# A minibinder against a DUF306 domain

A tyrosine on one strand of the target, a DUF306 domain-containing protein from Terasakiella, lies amid a patch of strands and loops facing a 66-residue helical minibinder. All structures and binding outcomes here are computer predictions, not measurements.

Target sequence: MKFRFSFLVGACFTLIACDGPTAAENQTVNPWVKAAQNGVEFRGIGNEPPWIVELSAGKMVLLTGYDKNRTEQPYVVNGLSYYTQDYTITKGLGPCHDSMSGEEFKFSVTIQSEHETLKGCGRDLR

Starting binder: QLSREELRRRAGKISNPASRKELKRLVREVKKKGPQSKEGRELFKKYSFTAIQRAFDEVEEEEAQQ

Predicted starting complex, target first:
Amino acid sequence: MKFRFSFLVGACFTLIACDGPTAAENQTVNPWVKAAQNGVEFRGIGNEPPWIVELSAGKMVLLTGYDKNRTEQPYVVNGLSYYTQDYTITKGLGPCHDSMSGEEFKFSVTIQSEHETLKGCGRDLR
Amino acid sequence: QLSREELRRRAGKISNPASRKELKRLVREVKKKGPQSKEGRELFKKYSFTAIQRAFDEVEEEEAQQ
Repeated sequence: MKFRFSFLVGACFTLIACDGPTAAENQTVNPWVKAAQNGVEFRGIGNEPPWIVELSAGKMVLLTGYDKNRTEQPYVVNGLSYYTQDYTITKGLGPCHDSMSGEEFKFSVTIQSEHETLKGCGRDLR
Repeated sequence: QLSREELRRRAGKISNPASRKELKRLVREVKKKGPQSKEGRELFKKYSFTAIQRAFDEVEEEEAQQ
């Protein structure tokens, strides 16, 4: 008879692994954690209109148009400025408060193109 | 035998002196006008991003020594 409560507790941990959906749910709900896991080093957001920028090693990803437009371009960096063929992304120092949540971020973010200027907040993820 | 950093450094090197001077001129104009300028379009059209990044680093180092 190898039946022990320790093995049943281990089997209960297997049944407690049914809590795995909760952990997976938390991962899918928190985009800042997911971005960091995917190698994003800086993430910025804005609200009017909504936009998201993610900077990984040498690559910019910009989401606009309520996530309908995804742009990926390589960048070069100079101090707090990031240049792609179509965009200048500038990190401003000092606290930035997200206009919807009020959350404080270390950086303001300005994204400038030929057609528009987008403003918001961001922080380093690494 | 070369390190990864050494290979990367060599990959962006422009040996022609006139080309290096012109690359740095374009970089300085991009710092002033942004990449959407005529100089920015030329820069990103003619040169690899590795060469451009190297040139930005060199210009920044030169300016820090002023």

That tyrosine is the target's Tyr83. Each step makes replacements in the binder's running best, initially the starting design.

## The binder's loop and fourth helix

Is complex formation predicted to be favoured or disfavoured by Gln36Asn with Gln53Phe? Disfavoured. The binder's loop residue Gln36 hydrogen-bonds to the target backbone at Asp86 and Gln112, and its Gln53, in helix 4, does so at Val77. The variant cannot be placed reliably, but asparagine may fall short, and phenylalanine's ring cannot make such bonds.

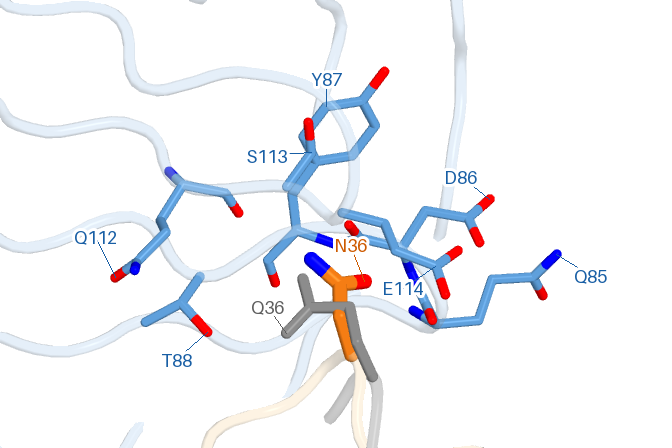
Gln36Asn on the earlier pose near target Asp86 and Gln112, with the old side chain gray, the new orange and target residues blue. In every panel, a dashed line is a polar contact in that particular model; the text counts only contacts that most of the models share.

Is predicted binding enhanced by Phe49Trp with Gln53Met? No, diminished. The binder's Phe49, in helix 4, rests against target Pro74, Tyr75 and Val76. The new pose is uncertain; tryptophan may be too bulky, while methionine gives up glutamine's amide.

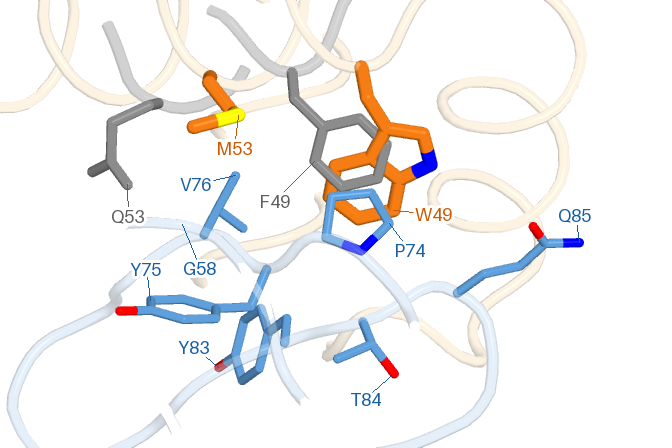
Phe49Trp and Gln53Met near target Pro74, Tyr75 and Val76.

## The second helix and the aromatic contacts

Is the Ala18Gly, Arg25Glu variant a stronger or weaker predicted binder than the running best? Neither; it is about equivalent, though its pose is doubtful. Both original residues sit in helix 2 without lasting target contact, which may explain the tolerance.

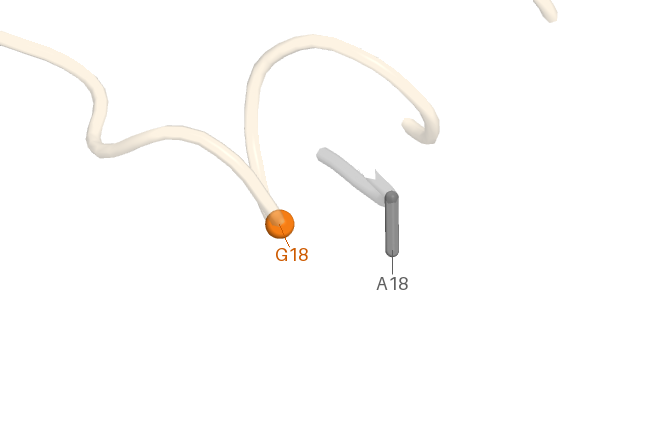
Ala18Gly, with no target residue close enough to draw.

Would Gly34Gln with Phe49Trp be expected to bind better or worse? Worse, with no dependable pose. The binder's loop residue Gly34 only grazes target Thr88. Tryptophan again falls under suspicion, although losing a flexible glycine could also matter.

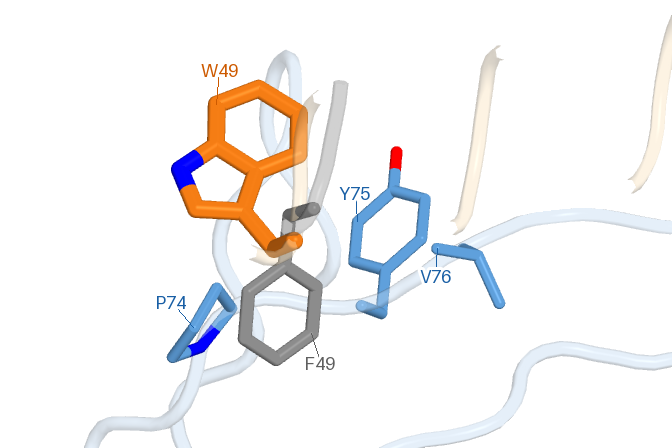
Phe49Trp beside target Pro74, Tyr75 and Val76.

Do Phe44Glu and Phe49Ala favour or disfavour the modelled complex? They disfavour it. The binder's Phe44, in helix 3, covers target Tyr83, Thr84 and Gln85. The new contacts are unresolved, but removing both rings probably sacrifices nonpolar packing.

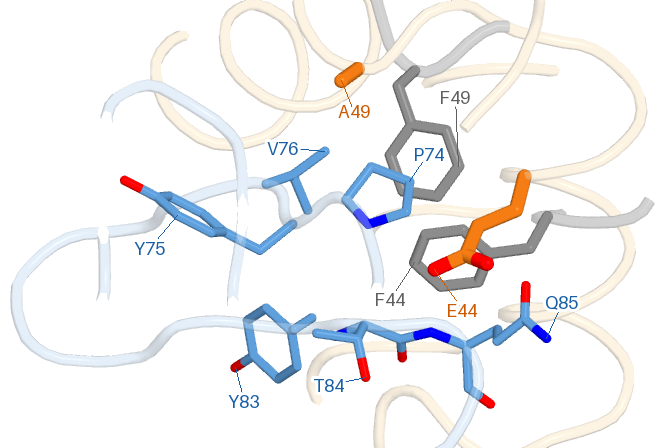
Phe44Glu and Phe49Ala on the earlier pose, near target Tyr83 and Val76.

Does Phe49Glu with Gln53Glu enhance computed binding? No, it diminishes it, leaving the placement unclear. Both original residues lean on target Val76, a nonpolar surface that probably offers little compensation for burying negative charge.

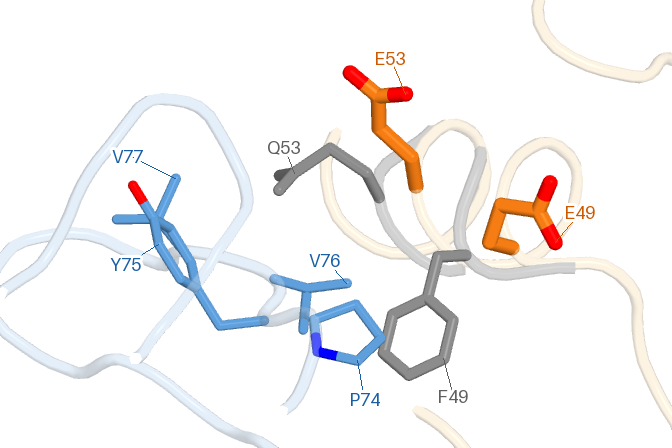
Phe49Glu and Gln53Glu on the earlier pose, along target Pro74 to Val77.

## The loop and the surface around target Tyr83

Which describes Pro35Leu with Gln53Val, a stronger or weaker predicted binder? A weaker one, with no trustworthy pose. The binder's loop residue Pro35 lies against target Tyr83 and Thr84. Leucine may fit poorly there, and valine cannot reproduce the Gln53 hydrogen bond.

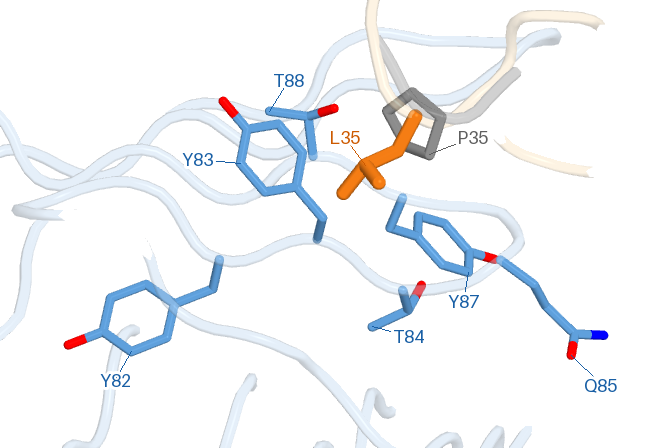
Pro35Leu on the earlier pose, near target Tyr83 and Thr84.

Should Gln36Asn with Gln53Glu bind better or worse in the model? Worse. The geometry is unsettled, but both replacements could disturb bonds to the target backbone: asparagine has less reach, and glutamate's carboxylate cannot donate a hydrogen bond.

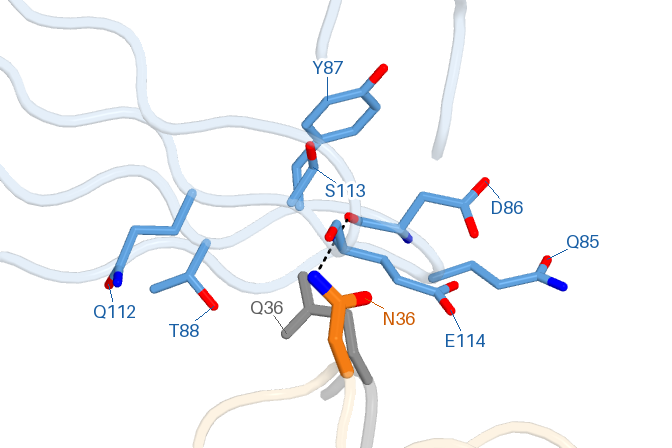
Gln36Asn near target Asp86, Gln112 and Ser113.

Is the complex predicted to be favoured by Val30Ile with Phe44Glu? No, disfavoured, and its arrangement is uncertain. The binder's Val30, in helix 2, just brushes target Tyr83. Isoleucine is a mild change, so trading the Phe44 ring for a charge seems the likelier cause.

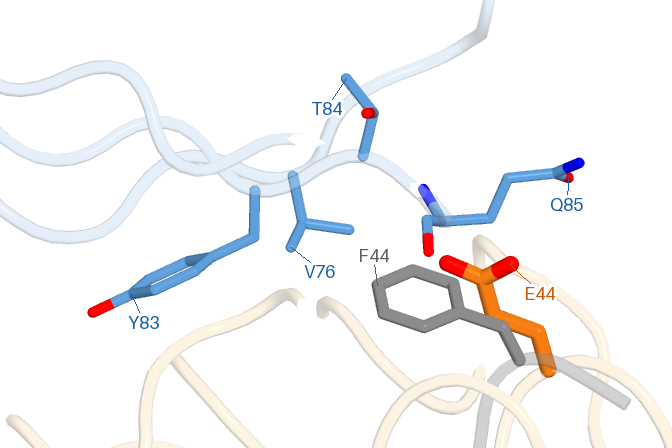
Phe44Glu on the earlier pose, facing target Tyr83, Thr84 and Gln85.

Is modelled binding enhanced by Lys31Leu with Gln36Asn? No, diminished, without a convincing pose. The binder's Lys31, in helix 2, only skims target Asn78 and Tyr83. Asn36 has now accompanied a decline with different partners, which implicates it without isolating it.

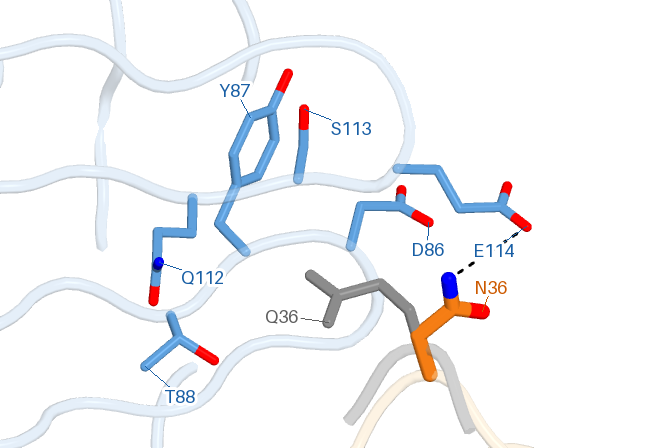
Gln36Asn beside target Asp86, Thr88 and Gln112.

## The target's strands and neighbouring loops

Does Phe49Asp with Gln53Tyr make a stronger or weaker predicted binder? A weaker one, whose placement remains in doubt. Aspartate presumably forfeits the ring's packing on target Pro74 to Val76, and tyrosine may be unable to copy glutamine's bond to target Val77.

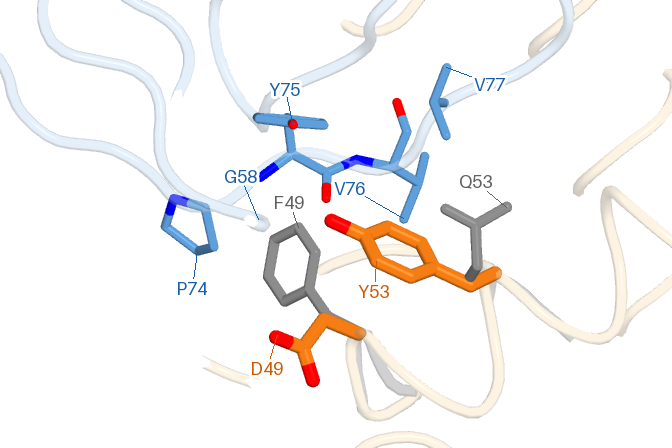
Phe49Asp and Gln53Tyr on the earlier pose, along target Pro74 to Val77.

Would Pro35Thr with Phe49Gln be expected to bind better or worse? Far better, and it becomes the running best. Where proline only packed, the binder's Thr35 hydrogen-bonds to the target backbone at Thr84 and Tyr87, bonds to Thr88 through both backbone and side chain, and nestles against Gln85 to Tyr87.

The binder's Gln49 keeps contact with target Pro74 and bonds to the backbone of Gly58 and Tyr75, while its Gln36 lets go of Asp86. Threonine's hydroxyl and backbone NH, both absent from proline, plausibly suit this polar loop, though either replacement could contribute to the gain.

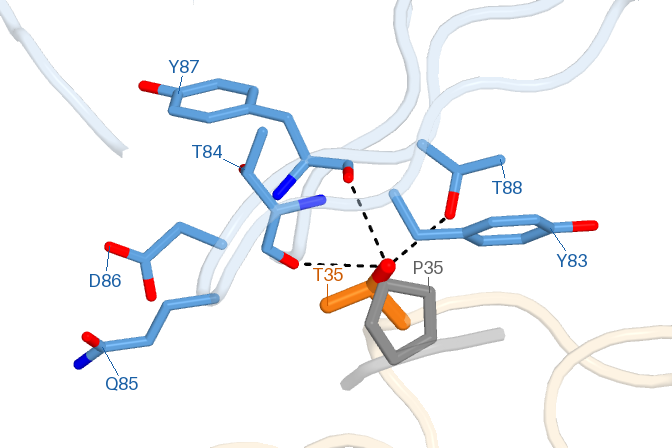
Pro35Thr against target Thr84 through Thr88.

Is complex formation predicted to be favoured or disfavoured by Ile14Pro with Gln49Tyr? Favoured, so both are carried forward. Binder position 14, in a loop, has no persistent target contact before or after. Tyr49 gives up glutamine's bonds but restores packing across target Pro74 to Val76 and bonds to the Gln85 backbone. A ring with a polar tip seems to serve both surfaces, although Pro14 could help indirectly.

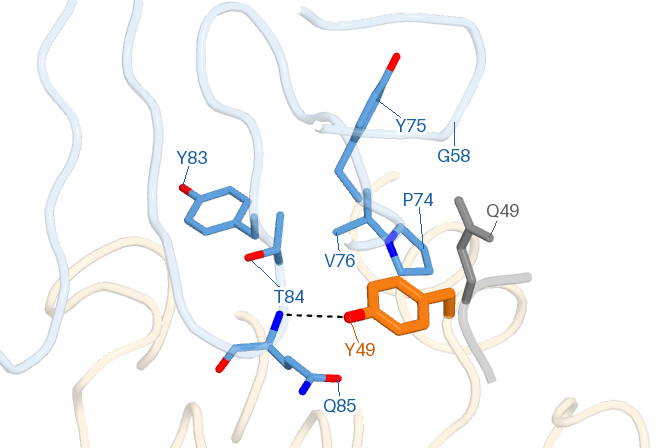
Gln49Tyr near target Pro74, Tyr75, Val76 and Gln85.

Does Gln36Tyr with Tyr49Val enhance predicted binding? No, it diminishes it. The binder's Tyr36 lies against target Ser113 and Glu114, as glutamine did. Val49 retains only target Pro74, so the lost packing and Gln85 bond offer the likelier explanation.

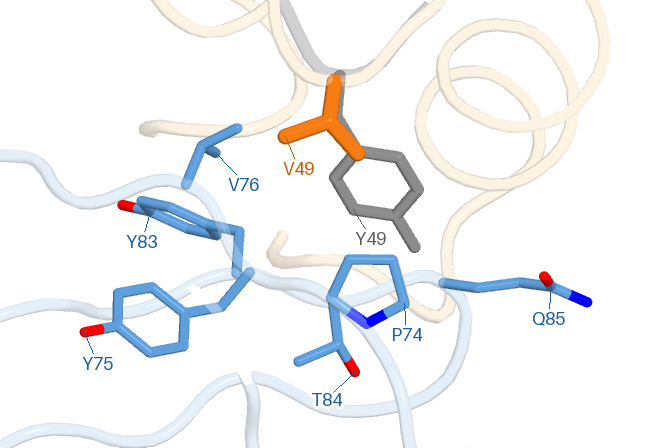
Tyr49Val near target Pro74, Val76 and Gln85.

Is Tyr49Arg with Glu60Ala a stronger or weaker binder in the model? A weaker one. The binder's Arg49 touches target Pro74 and Tyr75 and bonds to the Tyr75 backbone, but loses Val76 and Gln85, suggesting that a flexible chain substitutes poorly for the ring. Binder position 60, in helix 4, grazes target Asn78 either way.

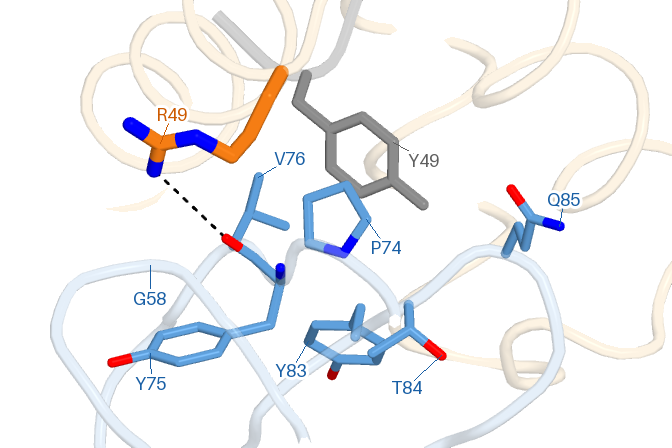
Tyr49Arg near target Pro74, Tyr75 and Gln85.

Would Lys31Ala with Gln36Thr be predicted to bind better or worse? Better, and both are kept. The binder's Ala31 still skims target Asn78 and Tyr83, and its Thr36 still meets Ser113 and Glu114, so their own contacts do not explain the gain. Nearby, the binder's Arg41 regains a salt bridge to target Glu114 seen in the starting design, perhaps helped by the trimmed side chains.

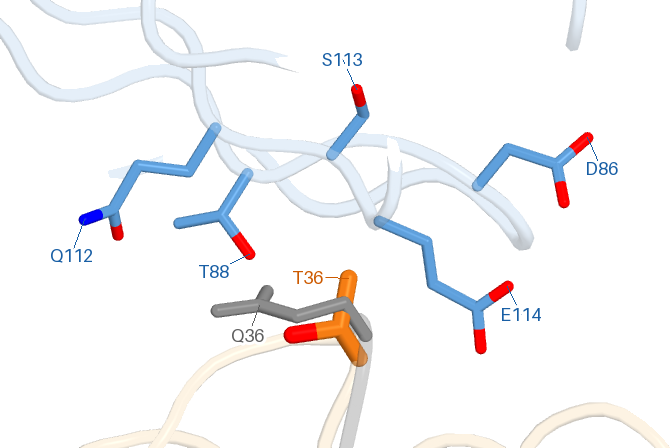
Gln36Thr beside target Ser113 and Glu114.

## What this target wants

The best design overall carries Ile14Pro, Lys31Ala, Pro35Thr, Gln36Thr and Phe49Tyr. It is predicted to bind far better than the start, with a confidently modelled interface.

Final binder: QLSREELRRRAGKPSNPASRKELKRLVREVAKKGTTSKEGRELFKKYSYTAIQRAFDEVEEEEAQQ

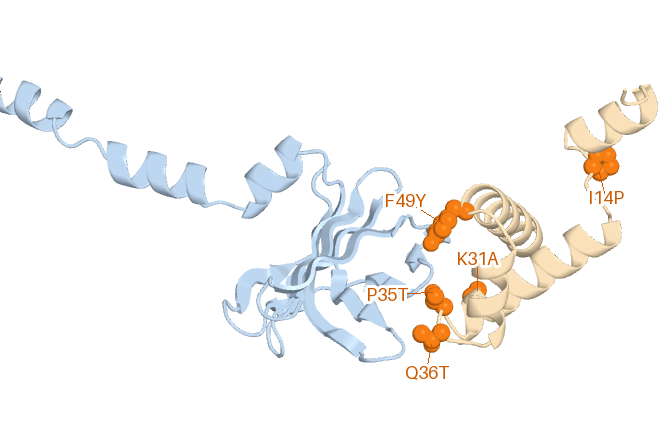
The final complex, target pale blue and binder pale orange, with side chains that differ from the start as orange spheres.

The predictions favour a small hydrogen-bonding threonine at binder position 35, against target Thr84 to Thr88, and tyrosine at 49, covering target Pro74 to Val76 while reaching the Gln85 backbone. They support keeping the binder's Gln53 for the Val77 backbone and its Phe44 over Tyr83. The binder's Val30, Ile52 and Phe56 complete the nonpolar cover of target Val76 and Tyr83, while its Thr36 and Arg41 meet Glu114; Ile52, Phe56 and Arg41 were never varied.

The predictions discourage acidic residues at binder positions 44, 49 and 53; tryptophan, alanine, valine or arginine at 49; leucine at 35; asparagine or tyrosine at 36; and every alternative tried for Gln53. Because replacements always came in pairs, each preference is an inference. Together they point to nonpolar packing on the target's strands, edged by neutral polar groups that reach its backbone.